User: The target is UPF0342 protein D5R97_06365, from Bacillota.

Target sequence: MTKAKCLLKGWNKKQKPREGNCMNVYDQAHALAKSIKESDEYKQYQEAKKKLEEEEKAKEMLMEFRKFQYDVQMEQIASESKEVDREKADKLKKMYETINMNTIIKDYLAAEYRFGKMVADVSKILGDAIGLEEFEELTGTREPHENS

Starting minibinder: SYRRRLLRPLERMQKALVEGDWGAFFRASWDLFRVAFSGADDDDDDENSRRIIRIGRRLYDNPQGFLDGRFLALQ

Here is the predicted structure of the unmutated complex.
Amino acid sequence: MTKAKCLLKGWNKKQKPREGNCMNVYDQAHALAKSIKESDEYKQYQEAKKKLEEEEKAKEMLMEFRKFQYDVQMEQIASESKEVDREKADKLKKMYETINMNTIIKDYLAAEYRFGKMVADVSKILGDAIGLEEFEELTGTREPHENS
Amino acid sequence: SYRRRLLRPLERMQKALVEGDWGAFFRASWDLFRVAFSGADDDDDDENSRRIIRIGRRLYDNPQGFLDGRFLALQ
């Protein structure tokens, strides 16, 4: 059905559309952000993060992994290489498995996974909308593919 | 340059994920999209700029892939 039913819905003079007065995209973005922060996934993630902050050894192990992870990604982007450094990727995988032996880290990563999944779902919805109108042009180099 | 203007917000997106700062992640992602949507000088549009945008899109669509250490966003 039409998704533009916001305009003057209080006065229905013959199916009057309300498209001209729909809530702007920034209002919707704020509402989304609020819903994310109020979610169980976000709250459980924050709780697990707090417990991790209280465990010095666990925090240090995770930080070592995250630092290496960041360095590997920055190196690949800076080199403009299309190939992934397999030795570093394998090392990251092994480090990830090792840190999961720590129960505090494992619980944190589980909470991060659930929250990250929610963020990924939201990100895909927004990315698809952007790609429908603009993202294909960006990946295809600003070429007009629709002549409006 | 256009590539550098794209690279900064991409770098901030990744740093935000490493630090567990999802608010900063969304802010950086919006900055990336704004630079990409504003376009760039046509002379600066090259394969590396498109690669940066693709990496940013993949990271935005699936930040969990990066956090899992599988580096899907690197490709």

Model: All structures and affinity changes discussed here are predictions, with no experimental measurements behind them.

User: The first candidate is F37R, in binder helix 2, where F37 packs against the target's F135 and L138. What happens?

Model: Affinity is expected to stay about the same, so the starting design remains the template. R37 keeps the L138 contact and forms a salt bridge with target E137, which may offset leaving F135.

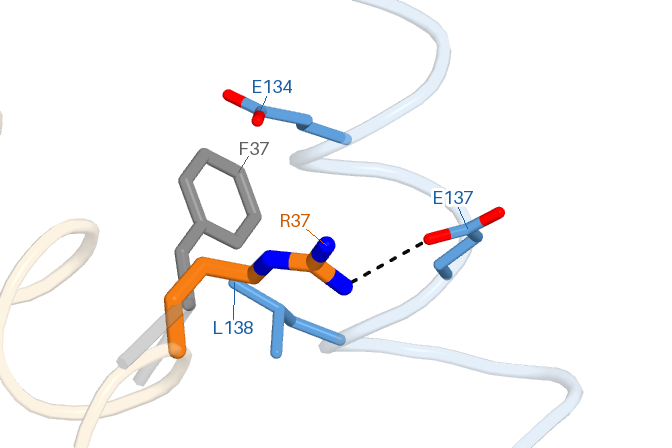
F37R near target E134, E137 and L138, with the old binder overlaid on the new pose, the old side chain gray, the new one orange and target residues blue. Dashes in these pictures mark polar contacts in a single prediction; the text counts only contacts that most of the models share.

User: What about E11P in helix 1? E11 hydrogen-bonds to target Y70 and rests on M74.

Model: This mutation is expected to reduce affinity and is dropped. The complex cannot be modelled with confidence, so its contacts are unknown. Proline lacks the backbone NH that a helix needs and may distort helix 1.

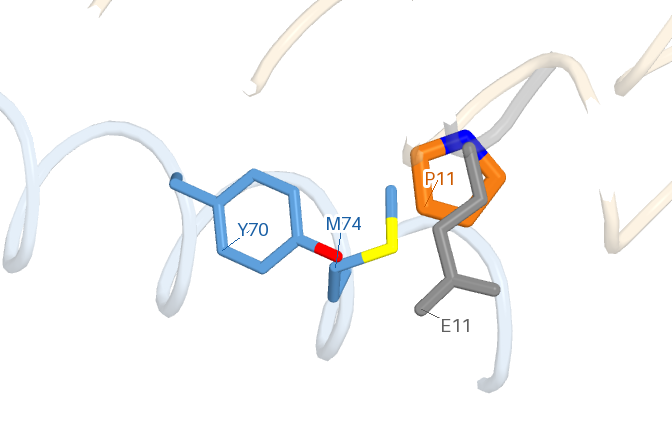
E11P with target Y70 and M74.

User: In helix 4, L67 lies against target R66 and E112, and its backbone hydrogen-bonds to R66. How does L67S fare?

Model: Little change in affinity is expected, and the template stays. S67 hydrogen-bonds to E112, binder F66 takes over the contacts with R66, and binder Q64 reaches target K117. These gains plausibly make up for the leucine.

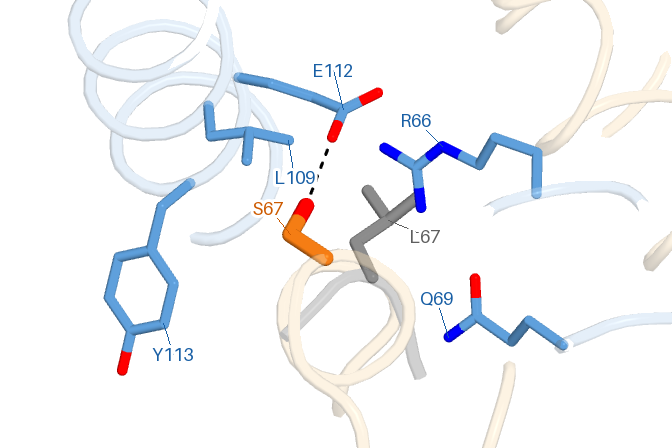
L67S with target R66, Q69, L109, E112 and Y113.

User: D45 sits in a binder loop and has no lasting contact with the target. What does D45V do?

Model: It is expected to enhance affinity, and this candidate becomes the template. V45 makes no stable contact either, although binder Q64 gains target K117 and binder D68 gains Y113. Removing a charge from this very acidic loop might help, but the contacts offer no direct explanation.

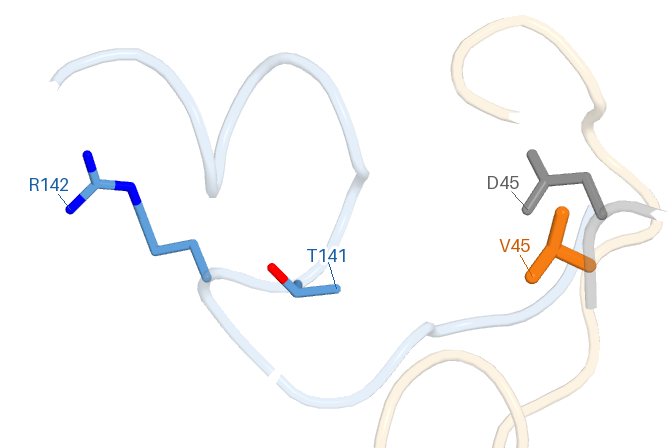
D45V with target T141 and R142.

User: Suppose Q14M and F37A come together. In the template, Q14 in helix 1 touches target Y70, while F37 touches F135 and L138.

Model: The pair is expected to enhance affinity, and both are carried forward. M14 spreads across Y70, Q73 and I77, A37 retains only F135, and binder R51 hydrogen-bonds to the backbone of target S81. Flexible, nonpolar methionine seems suited to that largely hydrophobic patch, though neither mutation is tried alone.

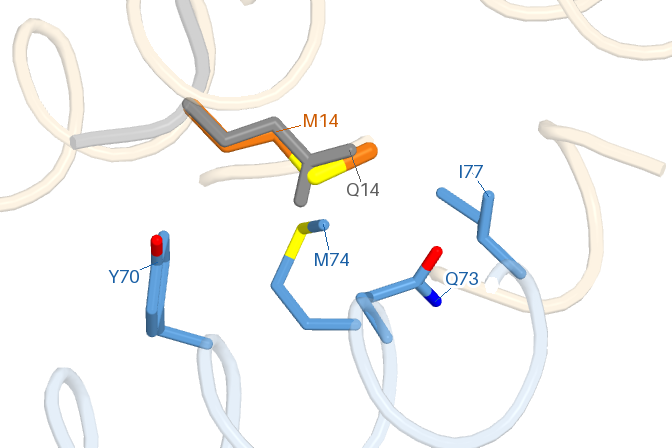
Q14M with target Y70, Q73, M74 and I77.

User: And L67R with D68L? L67 contacts target R66 and E112, while its neighbor D68 only grazes Q69, Y96 and Y113.

Model: Together they are expected to reduce affinity sharply, so neither is kept. R67 forms a salt bridge with E112 but brings its positive charge close to R66. L68 meets Y96, as does binder L72, while binder Y60 loses target L132. Charge repulsion is a plausible cause, but D68L may share the blame.

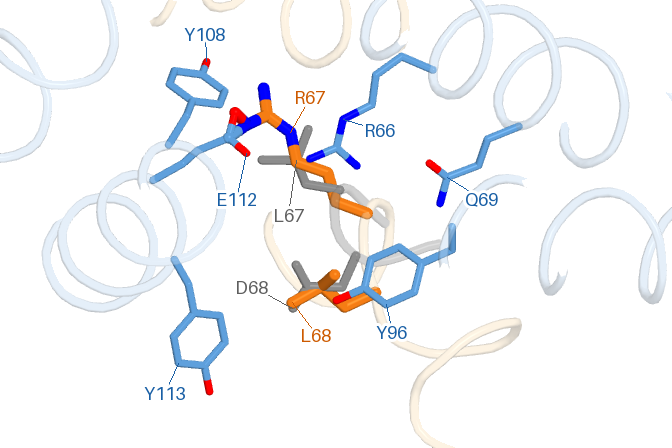
L67R and D68L with target R66, Q69, Y96, Y108, E112 and Y113.

User: Q64, also in helix 4, fits against target Y113, G116 and K117. What if it becomes Q64Y?

Model: The expected effect is reduced affinity, so glutamine stays. Y64 keeps Y113 and K117 but loses G116. Elsewhere, binder L72 gains target V72, and binder R51 loses its bond to S81. The rigid ring may sit less snugly against the target helix.

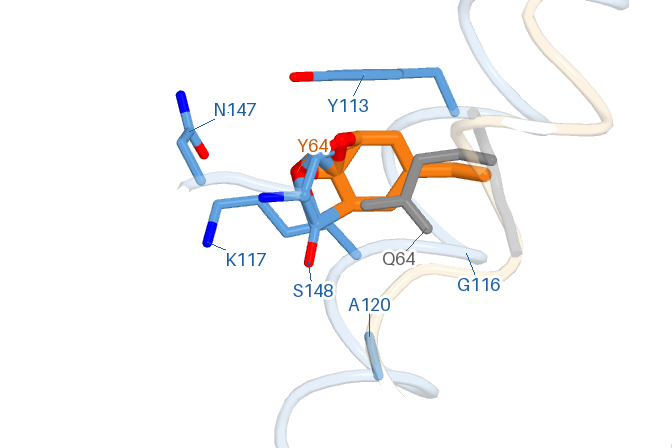
Q64Y with target Y113, G116, K117, A120, N147 and S148.

User: Take R3K, A37H and D68H together. R3 in helix 1 has a salt bridge to target E80, A37 touches F135, and D68 skims Q69, Y96 and Y113.

Model: Expected affinity is essentially unchanged, as is the template. K3 preserves the salt bridge and H37 the F135 contact. H68 packs against Y96, L109 and Y113, hydrogen-bonding to Y96 and the L109 backbone. The extra contacts bring no net gain, though the mutations could mask one another.

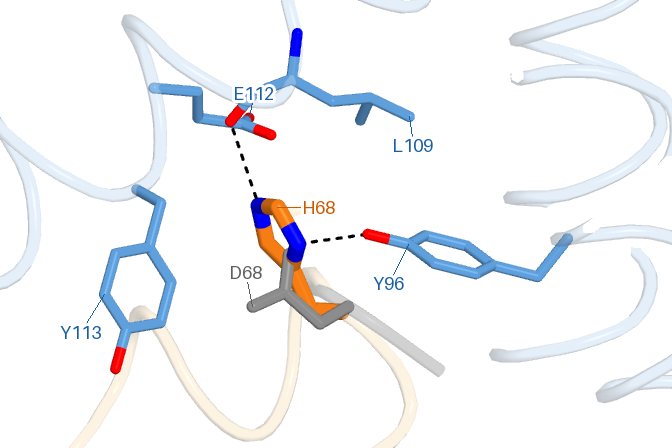
D68H with target Y96, L109, E112 and Y113.

User: What about F66W in helix 4? Binder F66 leans on target Q69 and Q73, with a backbone hydrogen bond to Q69.

Model: Tryptophan is expected to enhance affinity here and joins the template. W66 keeps both Q69 interactions, reaches Y70 and hydrogen-bonds to Q73. Its larger ring and indole NH probably suit a surface that mixes aromatic and amide side chains.

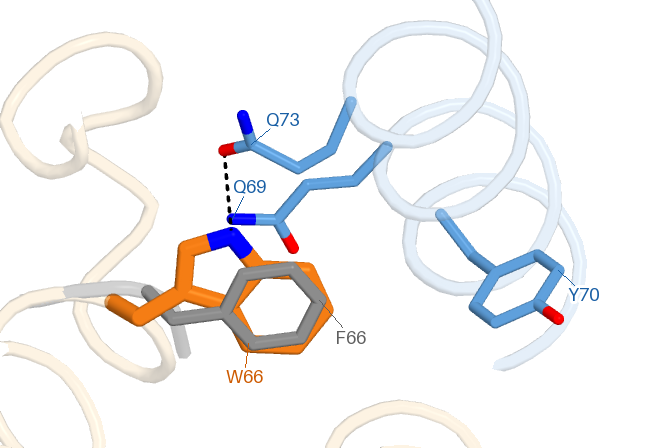
F66W with target Q69, Y70 and Q73.

User: Another candidate combines E11R, A40R and N48H. E11 now rests on target M74, loop residue A40 brushes L138, and N48 in helix 3 touches and hydrogen-bonds to E80.

Model: Enhanced affinity is expected, and all three enter the template. R11 lies across Y70 and M74, while R40 touches L138 and forms a salt bridge with E137. H48 contacts A78 and hydrogen-bonds to the I77 backbone. Binder R51 gains bonds to the backbone of target I77 and S79, and binder M14 packs on I77. Broader packing and charge pairing may both contribute, but no single mutation can be credited.

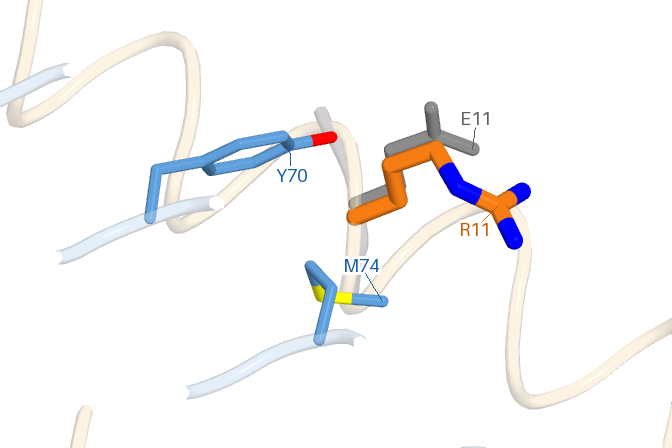
E11R with target Y70 and M74.

User: How about P9Q, A37R and A73P? P9 in helix 1 and A73 in the binder's tail have no consistent target contacts, and A37 now hardly reaches L138.

Model: This set is expected to leave affinity about level and is not adopted. Q9 stays clear of the target, R37 forms a salt bridge with E134, and P73 nestles against Q73, V84 and L92. Among other shifts, binder Y60 gains a hydrogen bond to target S123, while binder M14 loses I77. Gains and losses may cancel.

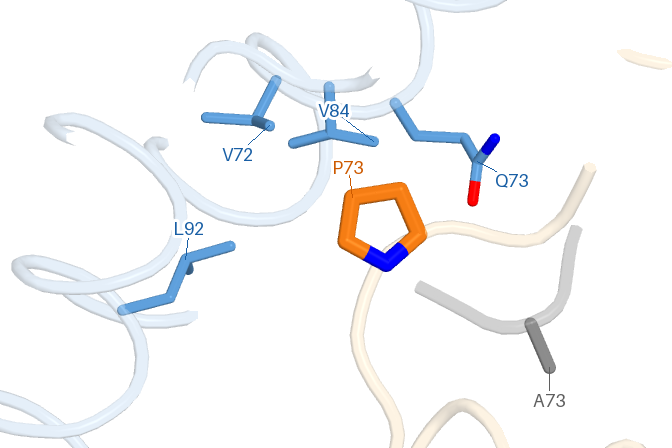
A73P with target V72, Q73, V84 and L92, the old binder overlaid on the new pose.

User: What does L67V do? L67 still packs against target R66 and E112 and bonds to R66 through its backbone.

Model: Valine is expected to reduce affinity, so leucine stays. V67 keeps the backbone bond and E112 but no longer packs against R66. Despite some gains elsewhere, binder M14 loses target I77 and binder F26 loses V119. Size alone seems an unlikely cause, since serine is tolerated in an earlier template. Valine branches close to the backbone, which may strain the helix, and it lacks serine's hydrogen bond to E112.

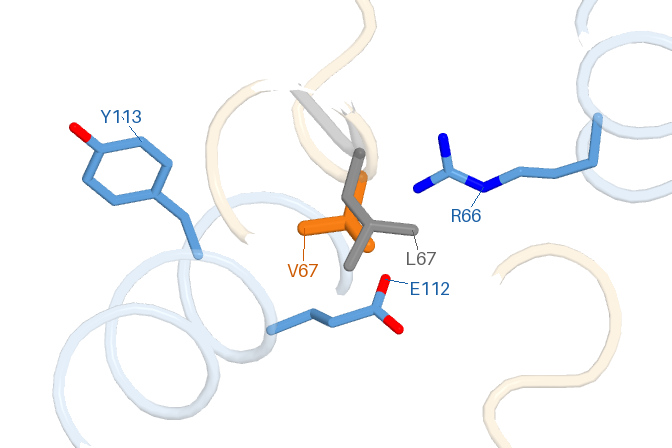
L67V with target R66, E112 and Y113.

User: And if A37R accompanies L67V? A37 only skirts target L138, and L67 has its R66 and E112 contacts.

Model: This pair is also expected to reduce affinity and is set aside. R37 forms a salt bridge with E134, but V67 again loses its packing against R66, although binder W66 reaches that residue. Binder M14 again loses I77. Given its effect alone, valine is the likely cause.

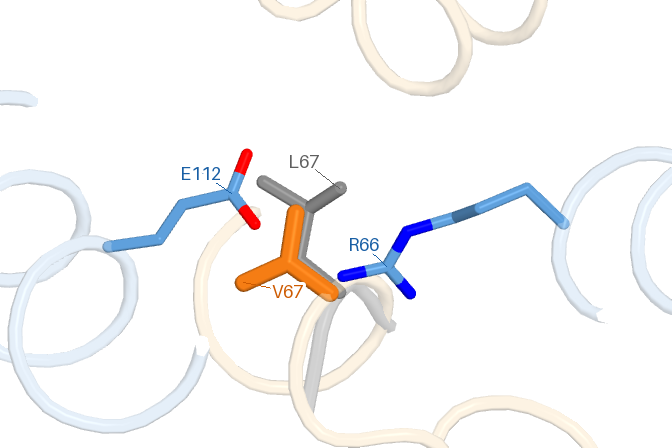
L67V with target R66 and E112.

User: What about A73P alone, where alanine has no regular partner on the target?

Model: No real shift in affinity is expected, and the template holds. P73 touches target Q73, V84 and L92, and binder L74 and H48 gain hydrogen bonds. Meanwhile binder L10 loses target I77, H48 loses A78, and R51 loses its bond to S79. The design appears to trade one set of contacts for another.

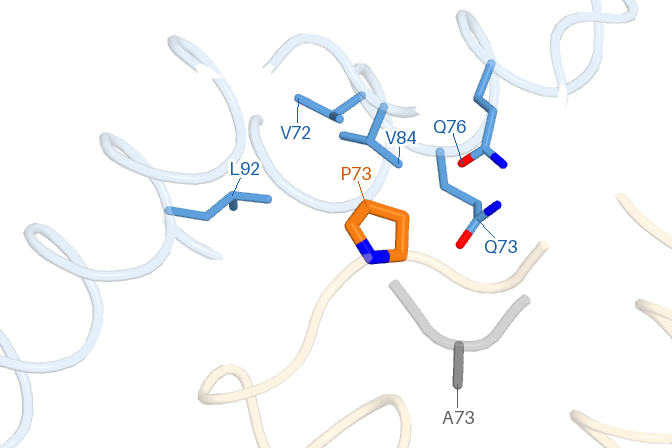
A73P with target V72, Q73, Q76, V84 and L92, the old binder overlaid on the new pose.

User: And A37R alone, given alanine's marginal contact with target L138?

Model: Affinity is expected to hold steady, so alanine remains. R37 finds no lasting partner this time, and binder R11 loses target Y70. The salt bridges from position 37 thus seem dependent on context and of little value.

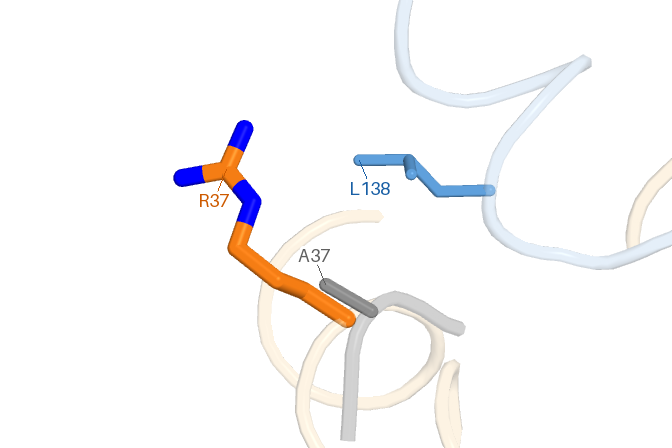
A37R with target L138.

User: R70, in the binder's tail, makes no persistent target contact. How does R70Q fare?

Model: It is expected to be neutral for affinity and is not kept. Q70 also stays free of the target, so neither side chain seems to contribute.

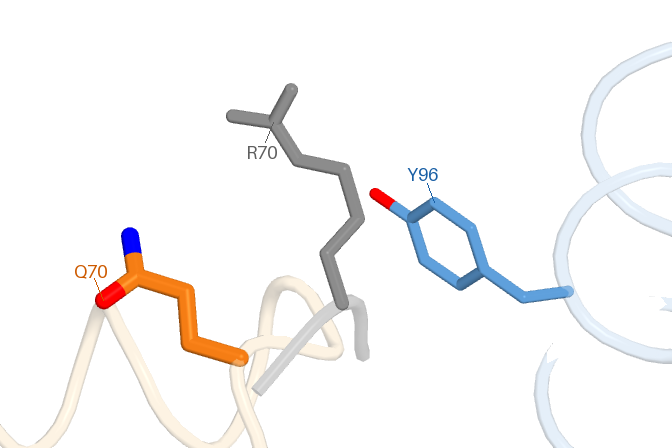
R70Q with target Y96.

User: Consider R51S, L67N and Q75E. R51 in helix 3 hydrogen-bonds to the backbone of target Q76, I77 and S79, L67 contacts R66 and E112, and terminal Q75 touches Q76.

Model: A large reduction in affinity is expected, and the template stands. S51 and E75 both lose their hold on the target, whereas N67 keeps the same partners as leucine. Serine is probably too short to replace arginine's bonds, making R51S the main suspect, though the other mutations may contribute.

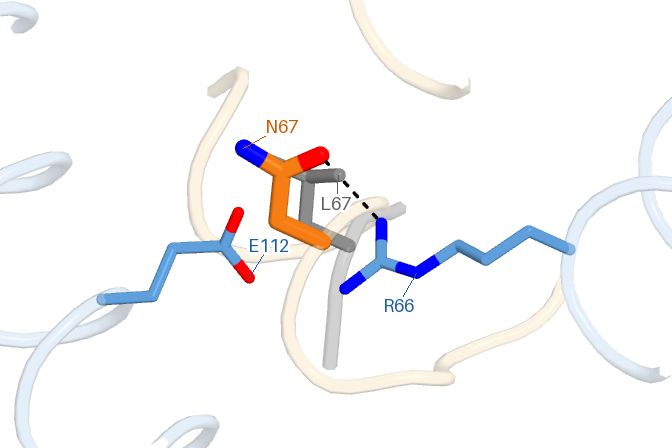
L67N with target R66 and E112.

User: Which design is best overall?

Model: It is the template carrying E11R, Q14M, F37A, A40R, D45V, N48H and F66W. Its interface is modelled with confidence, and its predicted affinity is far higher than at the start.

Final sequence: SYRRRLLRPLRRMMKALVEGDWGAFFRASWDLFRVAASGRDDDDVDEHSRRIIRIGRRLYDNPQGWLDGRFLALQ

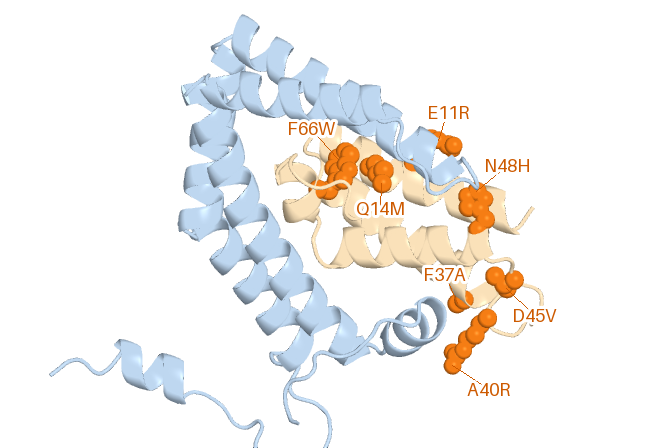
The final complex, with the target pale blue, the binder pale orange and side chains that differ from the start as orange spheres.

User: What does this target want from a binder?

Model: The predictions favor broad coverage of target Q69, Y70, Q73, M74 and I77, using long side chains at binder positions 11 and 14 and tryptophan at 66. Of these, only the tryptophan's benefit is isolated. They also favor keeping Q64 against target Y113, G116 and K117, L67 against R66 and E112, and probably R51 as a long hydrogen-bond donor to the target backbone around I77.

Binder aromatics W22, F26, W30, F33 and Y60 cover a mostly hydrophobic surface from target F115 to F135, but their roles are untested. R40 near target E137, H48 near A78 and valine at loop position 45 belong to the favored design, while positions 37, 70 and 73 look tolerant.

The predictions argue against proline at binder position 11, tyrosine at 64 and valine at 67, and, less certainly, against a positive charge beside target R66 or a short side chain at binder position 51.